Biochemist: The target is an EF-hand domain-containing protein from Photobacterium: MAIYHDKFIEAKVVQQGKVSSGDIMGAFPLDLKRANEILKFYSVKNTGSIEYSDIEHLYKQTDSFRPLYHNCDPDEVIKAIGLLFK

The starting design is an antibody Fv: VH: EVQLVESGGDLVKPGGSLKLSCAASGFTFSNSFMSWVRQTPDKRLEWVATIYFGDDFIYYPDTVKGRFTISRDNAKNTLYLQMSSLKSEDTAMYYCTRIGDGGDPVTHPMDYWGQGTSVTVSS VL: NIMMTQSPSSLAVSAGEKVTMNCKSSQSYPEEVLFLIKLAWYQQKPGQSPKLLIYWVSKRYSGVPDRFTGSGSGTDFTLTISSVQTEDLAVYYCHQEDVNGLQTFGGGTKLEIK

Predicted complex (target, then binder):
């Protein structure tokens, strides 16, 4: 699992309070199955920080959210990923 | 102190099977991600398998996919590698490795390696 | 797949000399993305298992002496030993994980002390 997947998820959650498989597929050259796996992996690895919404079909930030990576500017992360995976 | 002790390496014939074990201690095994990496006789290192959780999030390179199975028993603090359909190319020293420190598994790559167990596949 | 090519394959130096060894990636990494990449260096002394030295291009693992420095961008990454000690006799491997999680090691650089 790549560190930049996790940093991207955290950047989106910090900015928007949520993250979807569409967000992953828009940033990385990945299919839906892989995007869902990446999100599920993050949710299990960082238990309680995000939870899946059956209504919205995406993951939402919880009150218990704690990022795995500190000192990461969400804007910098998203821009850098855009440069790496155009 | 972190310890990883591999065992089960042996001499086997092509087409044979072998199960490797890795006994872990000195850290919270159930929170840690684990890998197998092998070193071939020409000293090249090759990643073999990674397991993040029990039956979920298991990854292999194409060279071993379908022939090798990584598994873990968190109650016994033990990592396994079941190898089947062995080829001469699988001859190597097999290292058990830890990814990260158990509490923050994404901050370090393979930060601790065992001493290895030797597998020879020869007719 | 990302390929990692190390050079030189071996070198010999006297204790106290500066050593630089290279790892070339088939993927280019501009300086702006370096904080995202999983590029690492491992040291394997004779008869021992590999040990982590450097991760994330330039971050020293706990207990690694200051004389070990990782750097690089674009396709070219380096491990530098500023003043080689006799205990630094080892093979050094670079390592990277690609976007799909495939892990790749370089072929290694053998460092000998004259």
């Amino acid at each position: 699992m790549a560190i930049y997947h996790d940093k991207f998820i955290e950047a989106k959650v910090v900015q928007q309070g949520k993250v979807s498989s569409g967000d992953i597929m828009g940033a990385f050259p990945l299919d839906l199955k892989r995007a869902n796996e990446i999100l599920k992996f993050y949710s299990v690895k960082n238990t309680g920080s995000i939870e899946y919404s059956d209504i919205e079909h995406l993951y939402k930030q919880t009150d218990s959210f704690r990022p795995l990576y500190h000192n990461c500017d969400p804007d910098e992360v998203i821009k850098a990923i855009g440069l790496l995976f155009k | 102190e972190v310890q990883l002790v591999e065992s089960g390496g042996d001499l086997v014939k092509p087409g044979g099977s072998l199960k490797l074990s890795c006994a872990a201690s000195g850290f919270t095994f159930s929170n840690s991600f684990m890998s197998w990496v092998r070193q071939t006789p020409d000293k090249r290192l090759e990643w073999v398998a990674t397991i993040y959780f029990g039956d979920d999030f298991i990854y292999y390179p194409d060279t071993v996919k379908g022939r090798f199975t990584i598994s873990r028993d968190n109650a016994k603090n033990t990592l396994y590698l079941q190898m089947s359909s062995l080829k001469s190319e699988d001859t190597a020293m097999y290292y058990c490795t830890r990814i990260g420190d158990g509490g923050d598994p994404v901050t370090h790559p393979m930060d601790y390696w065992g001493q290895g167990t030797s597998v020879t596949v020869s007719s | 797949n990302i390929m990692m090519t190390q050079s030189p394959s071996s070198l010999a130096v006297s204790a106290g000399e500066k050593v630089t060894m290279n790892c070339k990636s088939s993927q280019s990494y501009p300086e702006e993305v370096l904080f995202l990449i999983k590029l690492a260096w491992y040291q394997q002394k004779p008869g021992q298992s590999p040990k982590l030295l450097i991760y994330w291009v330039s971050k020293r693992y706990s207990g690694v002496p200051d004389r070990f420095t990782g750097s690089g961008s674009g396709t070219d990454f380096t491990l530098t030993i500023s003043s080689v000690q006799t205990e630094d006799l080892a093979v050094y491997y670079c390592h990277q994980e690609d976007v799909n999680g495939l892990q790749t090691f370089g072929g290694g650089t053998k460092l000998e002390i004259k």

How does it sit?

Structural biologist: All structures and outcomes here are model predictions, untested by experiment. Numbering is sequential along each chain, and residues without VH or VL belong to the target. VH aromatics gather around Phe41, on the helix carrying Glu37 and Lys45. VL covers Ile3 and Tyr4 near the N-terminus and the C-terminal helix from Val77 to Phe85. This design is our first template.

Biochemist: What happens with VH Y52L+F53I+F57R?

Structural biologist: All three original rings pack against Phe41, and VH Tyr52 also hydrogen-bonds to the Met1 backbone. The mutant is predicted to bind worse. It has no reliable pose, perhaps because so much aromatic surface is removed at once.

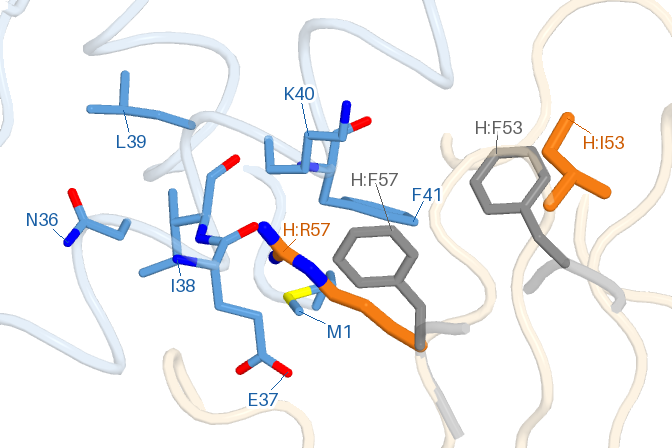
VH F57R and F53I overlaid on the template's pose near Glu37, Lys40 and Phe41, with old side chains gray, new ones orange and target residues blue. Dashes in these pictures mark polar contacts in a single prediction; the text counts only contacts that most of the models share.

Biochemist: And VH D56S+P109G with VL V99H?

Structural biologist: Neither VH residue has a steady target contact; VL Val99 packs against Tyr4 and Phe85 and makes a backbone hydrogen bond to Tyr4. Predicted affinity rises sharply, making this the template. VH Ser56 hydrogen-bonds to Glu37, which aspartate may have repelled. VL His99 gives up the Tyr4 bond but keeps the packing, adding contact with Leu84 and a hydrogen bond to its backbone. VH Gly109 makes no steady contact. The pose also shifts, moving VH Phe57 toward Arg34 and Ile38, so no substitution can take sole credit.

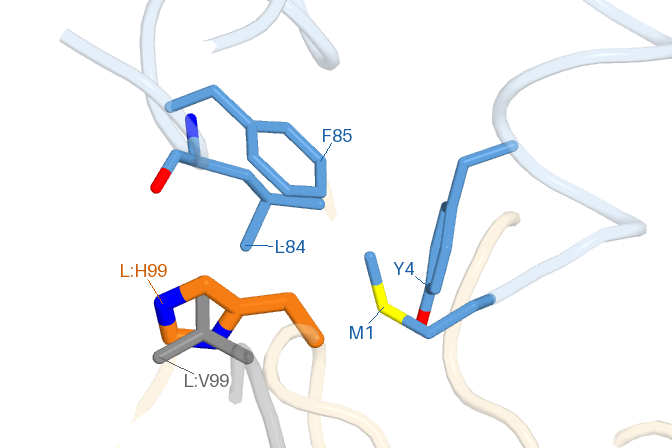
VL V99H beside Tyr4, Leu84 and Phe85, with the old binder overlaid on the new pose.

Biochemist: What about VH D55E with VL V33I+N100M?

Structural biologist: VH Asp55 has no lasting contact, VL Val33 lies against Ala80, Leu83 and Leu84, and VL Asn100 grazes Met1. The combination is expected to hurt. VL Ile33 retains only Ala80, while the other two new residues add little. Contacts along CDR-L1 rearrange, suggesting a poorer fit to the C-terminal helix.

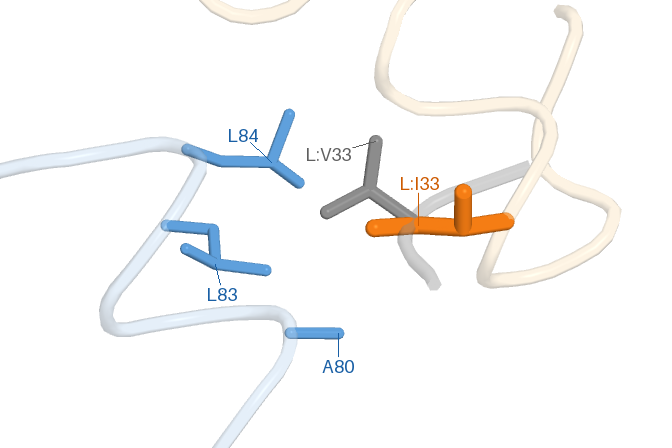
VL V33I beside Ala80, Leu83 and Leu84.

Biochemist: How does VH Y52M with VL L36K+K38R fare?

Structural biologist: VH Tyr52 contacts Met1 and Ala2, hydrogen-bonding to the Met1 backbone. VL Leu36 touches Tyr4 and Lys7, and VL Lys38 touches Ile3 and Tyr4. The mutant is predicted to bind far worse, and its placement is uncertain. Losing the tyrosine and putting a positive charge near Lys7 could both contribute.

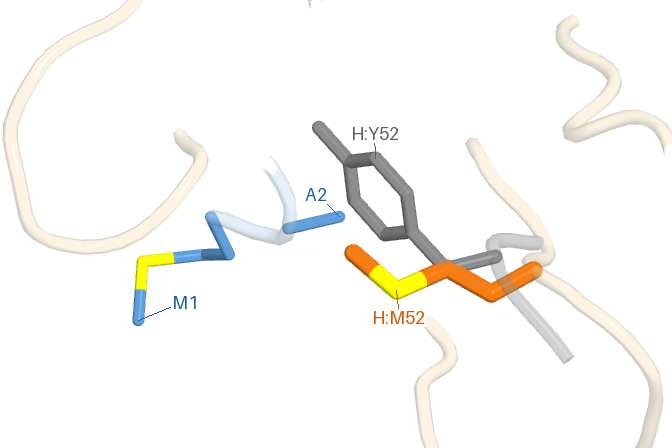
VH Y52M overlaid on the template's pose near Met1 and Ala2.

Biochemist: What does VH Y59F do alone?

Structural biologist: VH Tyr59 rests against Met1. Removing its hydroxyl is predicted to be strongly deleterious, leaving no dependable pose. The template's contacts don't explain this, although the tyrosine does hydrogen-bond to Glu37 in the starting design.

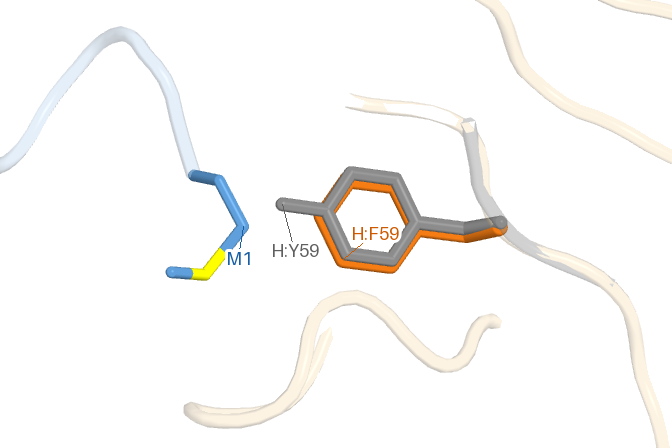
VH Y59F overlaid on the template's pose near Met1.

Biochemist: And VH F33Y with VL F35L+L36F?

Structural biologist: VH Phe33 packs against Ala2 and Phe41, VL Phe35 against Val77 and Ala80, and VL Leu36 against Tyr4 and Lys7. Together the substitutions are predicted to stabilize the complex, and they join the template. VH Tyr33 keeps its packing and adds a hydrogen bond to Lys45. VL Leu35 touches Glu76 and makes a backbone hydrogen bond to Lys7. VL Phe36 reaches Ile3, Tyr4, Lys7, Val77, Ala80, Ile81 and Leu84. Its ring probably fills the largely hydrophobic groove between the terminal helices better, though its share isn't isolated.

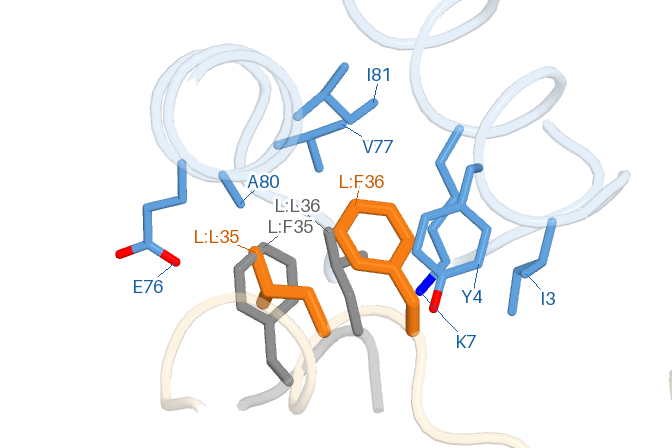
VL L36F and F35L among Ile3, Tyr4, Lys7, Glu76, Val77, Ala80 and Ile81.

Biochemist: What about VH D104W?

Structural biologist: VH Asp104, in CDR-H3, forms a salt bridge with Arg66. Predicted affinity falls steeply, and no clear binding position emerges. Tryptophan cannot supply that charge pairing, and its bulk may be hard to accommodate.

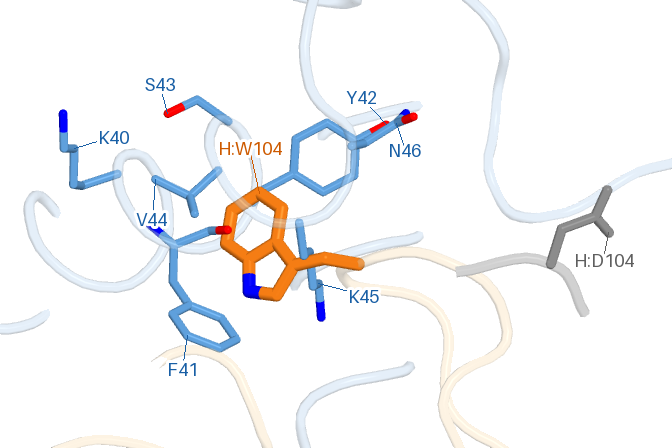
VH D104W overlaid on the template's pose, with the target stretch from Lys40 to Asn46.

Biochemist: Suppose we take VH F57E+D101W with VL W56I.

Structural biologist: VH Phe57 nestles against His5, Leu30, Arg34 and Ile38. VH Asp101 pairs with Lys45 but lies near the like-charged Asp6, and VL Trp56 leans on Tyr69. This set is predicted to destabilize the complex severely. The pose is unresolved; giving up two packing rings and a salt bridge likely outweighs any relief of repulsion.

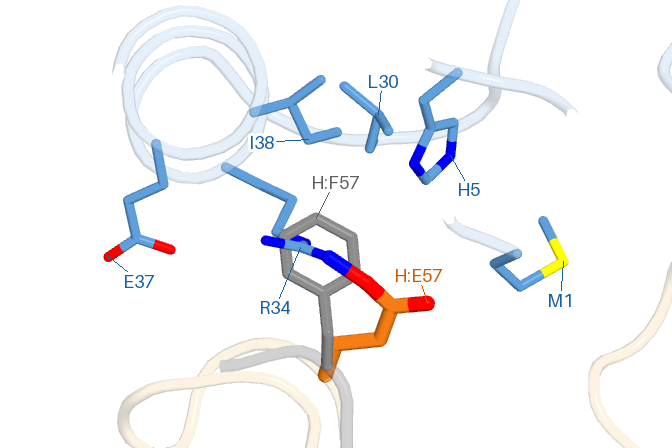
VH F57E near His5, Leu30, Arg34, Glu37 and Ile38.

Biochemist: What is the effect of VL E97G?

Structural biologist: VL Glu97 hydrogen-bonds to the Met1 backbone. The substitution is expected to hurt a great deal. Glycine makes no steady contact, so an anchor on the target's N-terminus seems to be lost, and CDR-L3 may also loosen.

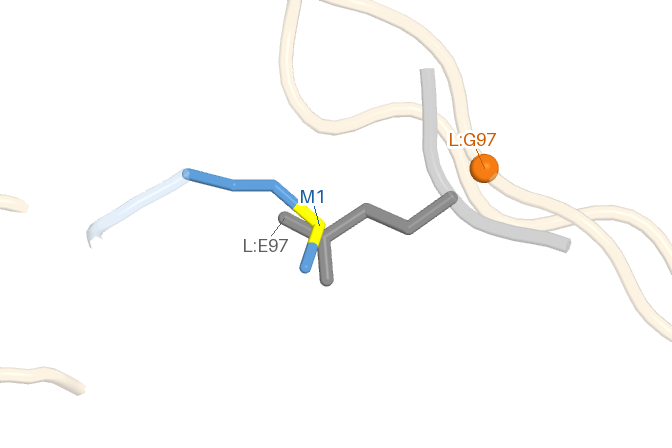
VL E97G beside Met1.

Biochemist: And VH F53M?

Structural biologist: In this template, VH Phe53 packs against Glu37 and Phe41. Methionine is predicted to be beneficial and is carried forward. It contacts Phe41, Val44 and Lys45, so a flexible hydrophobic chain may follow this helix better than a rigid ring. Nearby, VH Asn31 gains Val44 and VH Ser56 gains a backbone hydrogen bond to Arg34. VH Tyr52 picks up Phe41 but loses its bond to Met1.

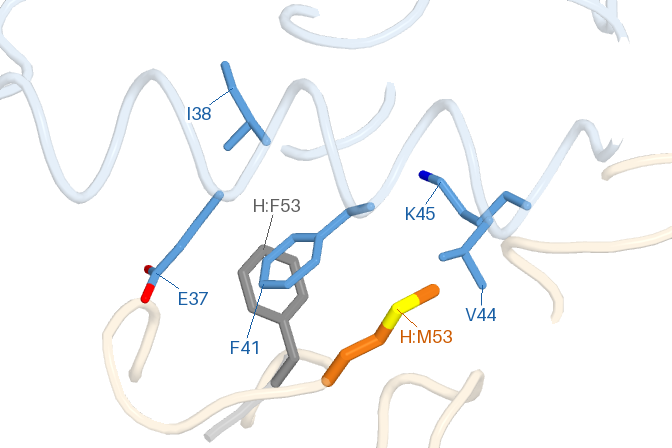
VH F53M beside Glu37, Phe41, Val44 and Lys45.

Biochemist: How about VH V106T with VL D98Y+H99F?

Structural biologist: VH Val106 sits against Leu68 and Tyr69, VL Asp98 brushes Tyr4, and VL His99 packs against Tyr4, Leu84 and Phe85. The mutant is predicted to bind much worse. VH Thr106 only skims its partners, VL Tyr98 gains nothing, and VL Phe99 loses Phe85. Contacts with Val44 disappear too. Weaker packing at several sites probably outweighs the gains, which include a salt bridge from VL Glu32 to Lys79.

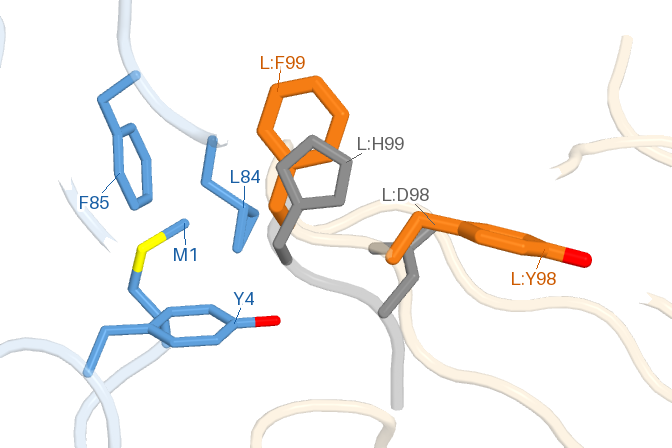
VL H99F and D98Y near Tyr4, Leu84 and Phe85.

Biochemist: What happens with VH M53F+S56D and VL F36L?

Structural biologist: VH Met53 covers Phe41, Val44 and Lys45, VH Ser56 hydrogen-bonds to Arg34 and Glu37, and VL Phe36 fills the groove between the terminal helices. Restoring these starting residues is predicted to be highly deleterious. No convincing pose remains, which fits the earlier gains without showing which position matters most.

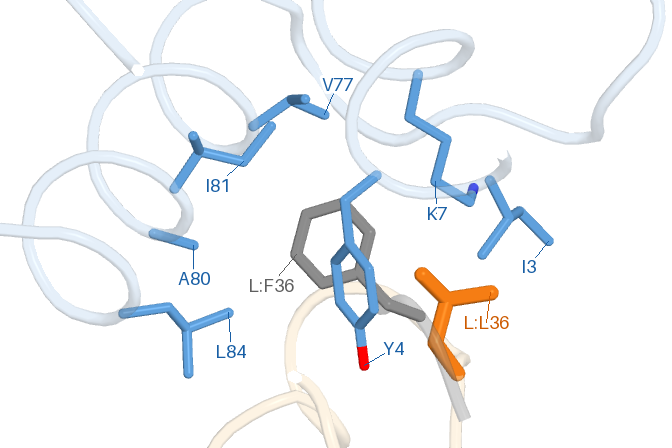
VL F36L among Ile3, Tyr4, Lys7, Val77, Ala80, Ile81 and Leu84.

Biochemist: And VH S56P with VL E32R+N100D?

Structural biologist: VH Ser56 holds Arg34 and Glu37, VL Glu32 lies along Ala80, Leu83 and Leu84, and VL Asn100 hardly reaches Met1. Predicted affinity falls a long way, with the docking left uncertain. Proline lacks serine's hydroxyl and backbone NH, and the arginine might be repelled by Lys79.

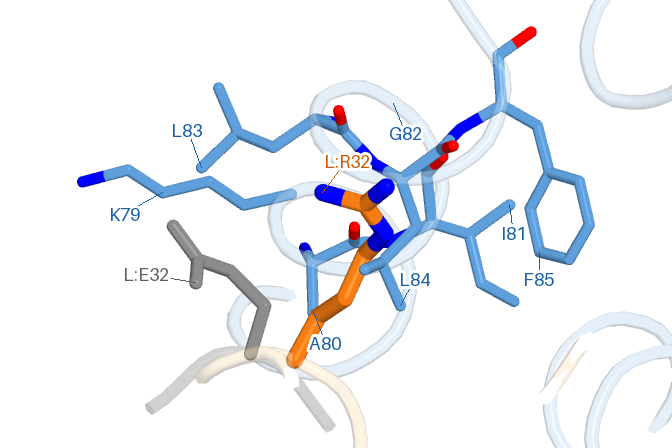
VL E32R overlaid on the template's pose near Lys79, Ala80, Leu83 and Leu84.

Biochemist: What about VH Y33I?

Structural biologist: VH Tyr33 packs against Ala2, Phe41 and Lys45, hydrogen-bonding to the lysine. Isoleucine is predicted to destabilize the complex greatly, and the Fv cannot be placed reliably. A short, branched side chain probably cannot span that site as a ring does.

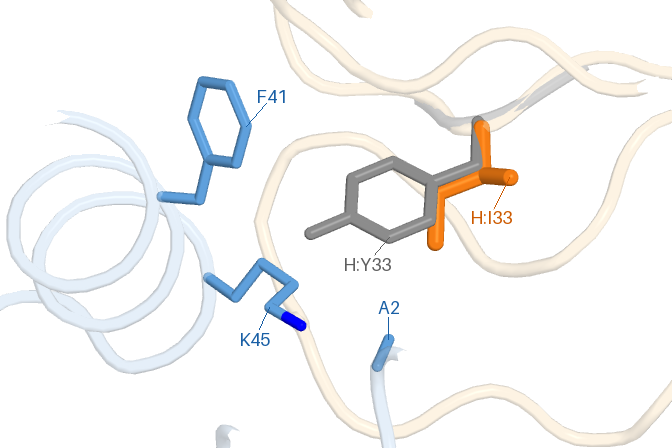
VH Y33I overlaid on the template's pose near Ala2, Phe41 and Lys45.

Biochemist: How does VH Y59V+G102A with VL F36R fare?

Structural biologist: VH Tyr59 contacts Met1, VH Gly102 grazes Lys45, and VL Phe36 occupies its groove. The combination is expected to hurt badly and yields no trustworthy pose. Arginine would bring charge into a hydrophobic site beside Lys7, but losing VH Tyr59, already sensitive on its own, could be enough.

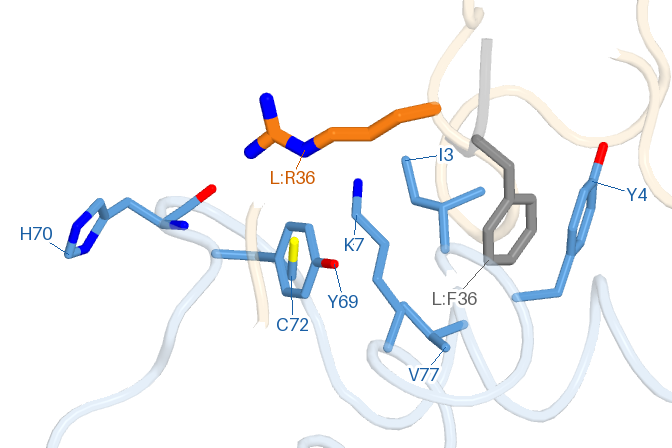
VL F36R overlaid on the template's pose near Ile3, Tyr4, Lys7 and Val77.

Biochemist: And VH Y33H?

Structural biologist: This replaces the tyrosine that bridges Ala2, Phe41 and Lys45. The mutant is predicted to bind far worse, with no well-defined pose. Histidine is aromatic but smaller and more polar. Since phenylalanine packs here in earlier templates, a larger, more hydrophobic ring seems to be the main need.

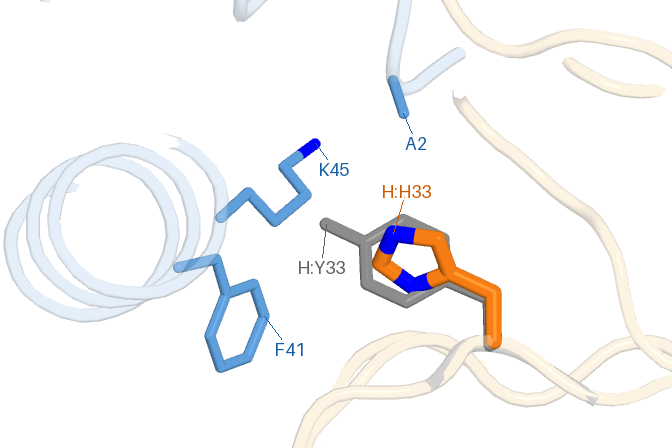
VH Y33H overlaid on the template's pose near Ala2, Phe41 and Lys45.

Biochemist: What about VH S56D+Y59L with VL G101L?

Structural biologist: VH Ser56 bonds to Arg34 and Glu37, VH Tyr59 rests on Met1, and VL Gly101 just brushes Met1. Predicted affinity falls sharply, and the binding mode is unclear. Aspartate may repel Glu37, the sensitive tyrosine is gone, and leucine could crowd the N-terminus; these effects can't be separated.

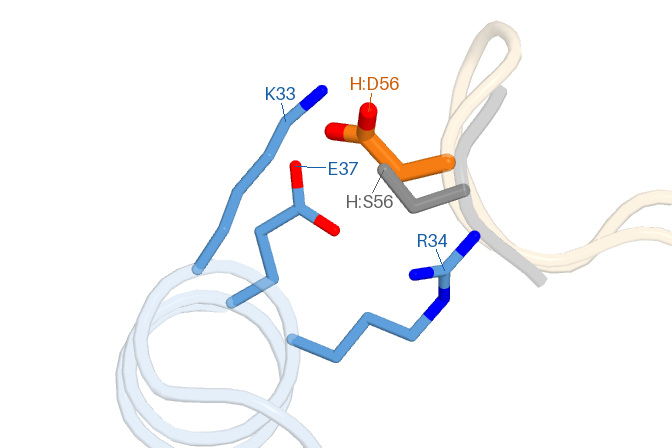
VH S56D overlaid on the template's pose near Lys33, Arg34 and Glu37.

Biochemist: And VH V106I with VL E32I+G101K?

Structural biologist: VH Val106 contacts Leu68 and Tyr69, VL Glu32 contacts Ala80, Leu83 and Leu84, and VL Gly101 lightly touches Met1. These substitutions are predicted to be very deleterious, leaving no credible pose. The contacts give no clear cause, though VL position 101 may have little room for lysine.

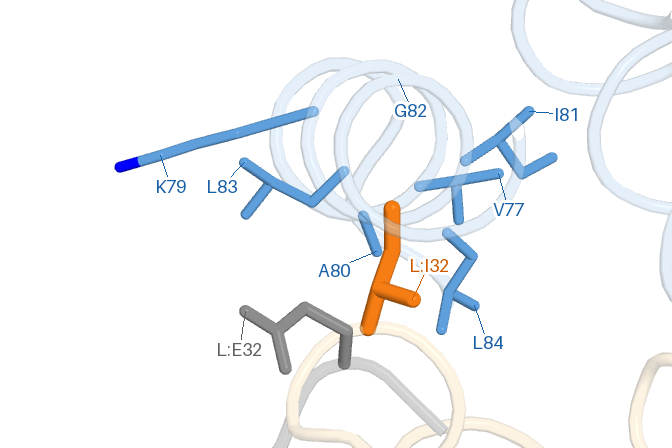
VL E32I overlaid on the template's pose near Lys79, Ala80, Leu83 and Leu84.

Biochemist: Which design comes out best overall?

Structural biologist: The template carrying VH F33Y+F53M+D56S+P109G and VL F35L+L36F+V99H. It is predicted to bind far better than the start, with a confidently modelled interface: VH: EVQLVESGGDLVKPGGSLKLSCAASGFTFSNSYMSWVRQTPDKRLEWVATIYMGDSFIYYPDTVKGRFTISRDNAKNTLYLQMSSLKSEDTAMYYCTRIGDGGDPVTHGMDYWGQGTSVTVSS VL: NIMMTQSPSSLAVSAGEKVTMNCKSSQSYPEEVLLFIKLAWYQQKPGQSPKLLIYWVSKRYSGVPDRFTGSGSGTDFTLTISSVQTEDLAVYYCHQEDHNGLQTFGGGTKLEIK

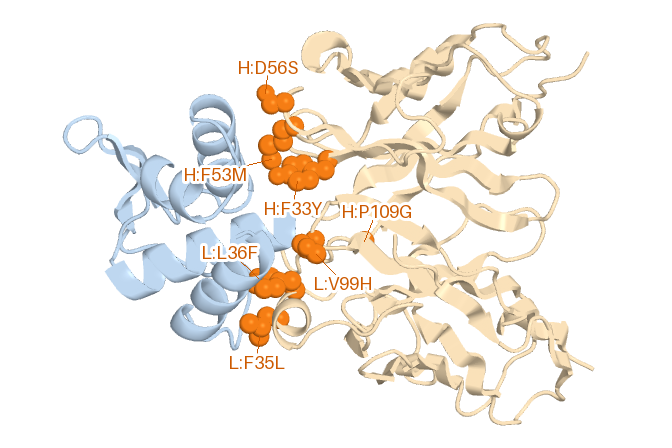
The whole final complex, with the target pale blue, the binder pale orange and side chains that differ from the start as orange spheres.

Biochemist: So what does this target want from a binder?

Structural biologist: The predictions favor hydrophobic packing on two patches, supported by specific polar contacts. Around Phe41, they favor tyrosine at VH 33, flexible methionine at VH 53, and retaining VH Tyr52 and Phe57. Small, neutral serine suits VH 56 beside Glu37. On the terminal helices, they favor phenylalanine at VL 36 and histidine at VL 99, while VH Val106 and VL Trp56 cover Tyr69. The preferences at VH 52, 56, 57 and 106 and those VL positions rest on combined substitutions, so they are less certain.

Single substitutions argue for keeping VH Tyr59 and VL Glu97 at Met1, and VH Asp104 for its charge pairing with Arg66. The predictions disfavor smaller side chains at VH 33 and, more tentatively, an acid at VH 56, positive charge at VL 36, charged replacements for VH Phe57, and bulk at VL Gly101.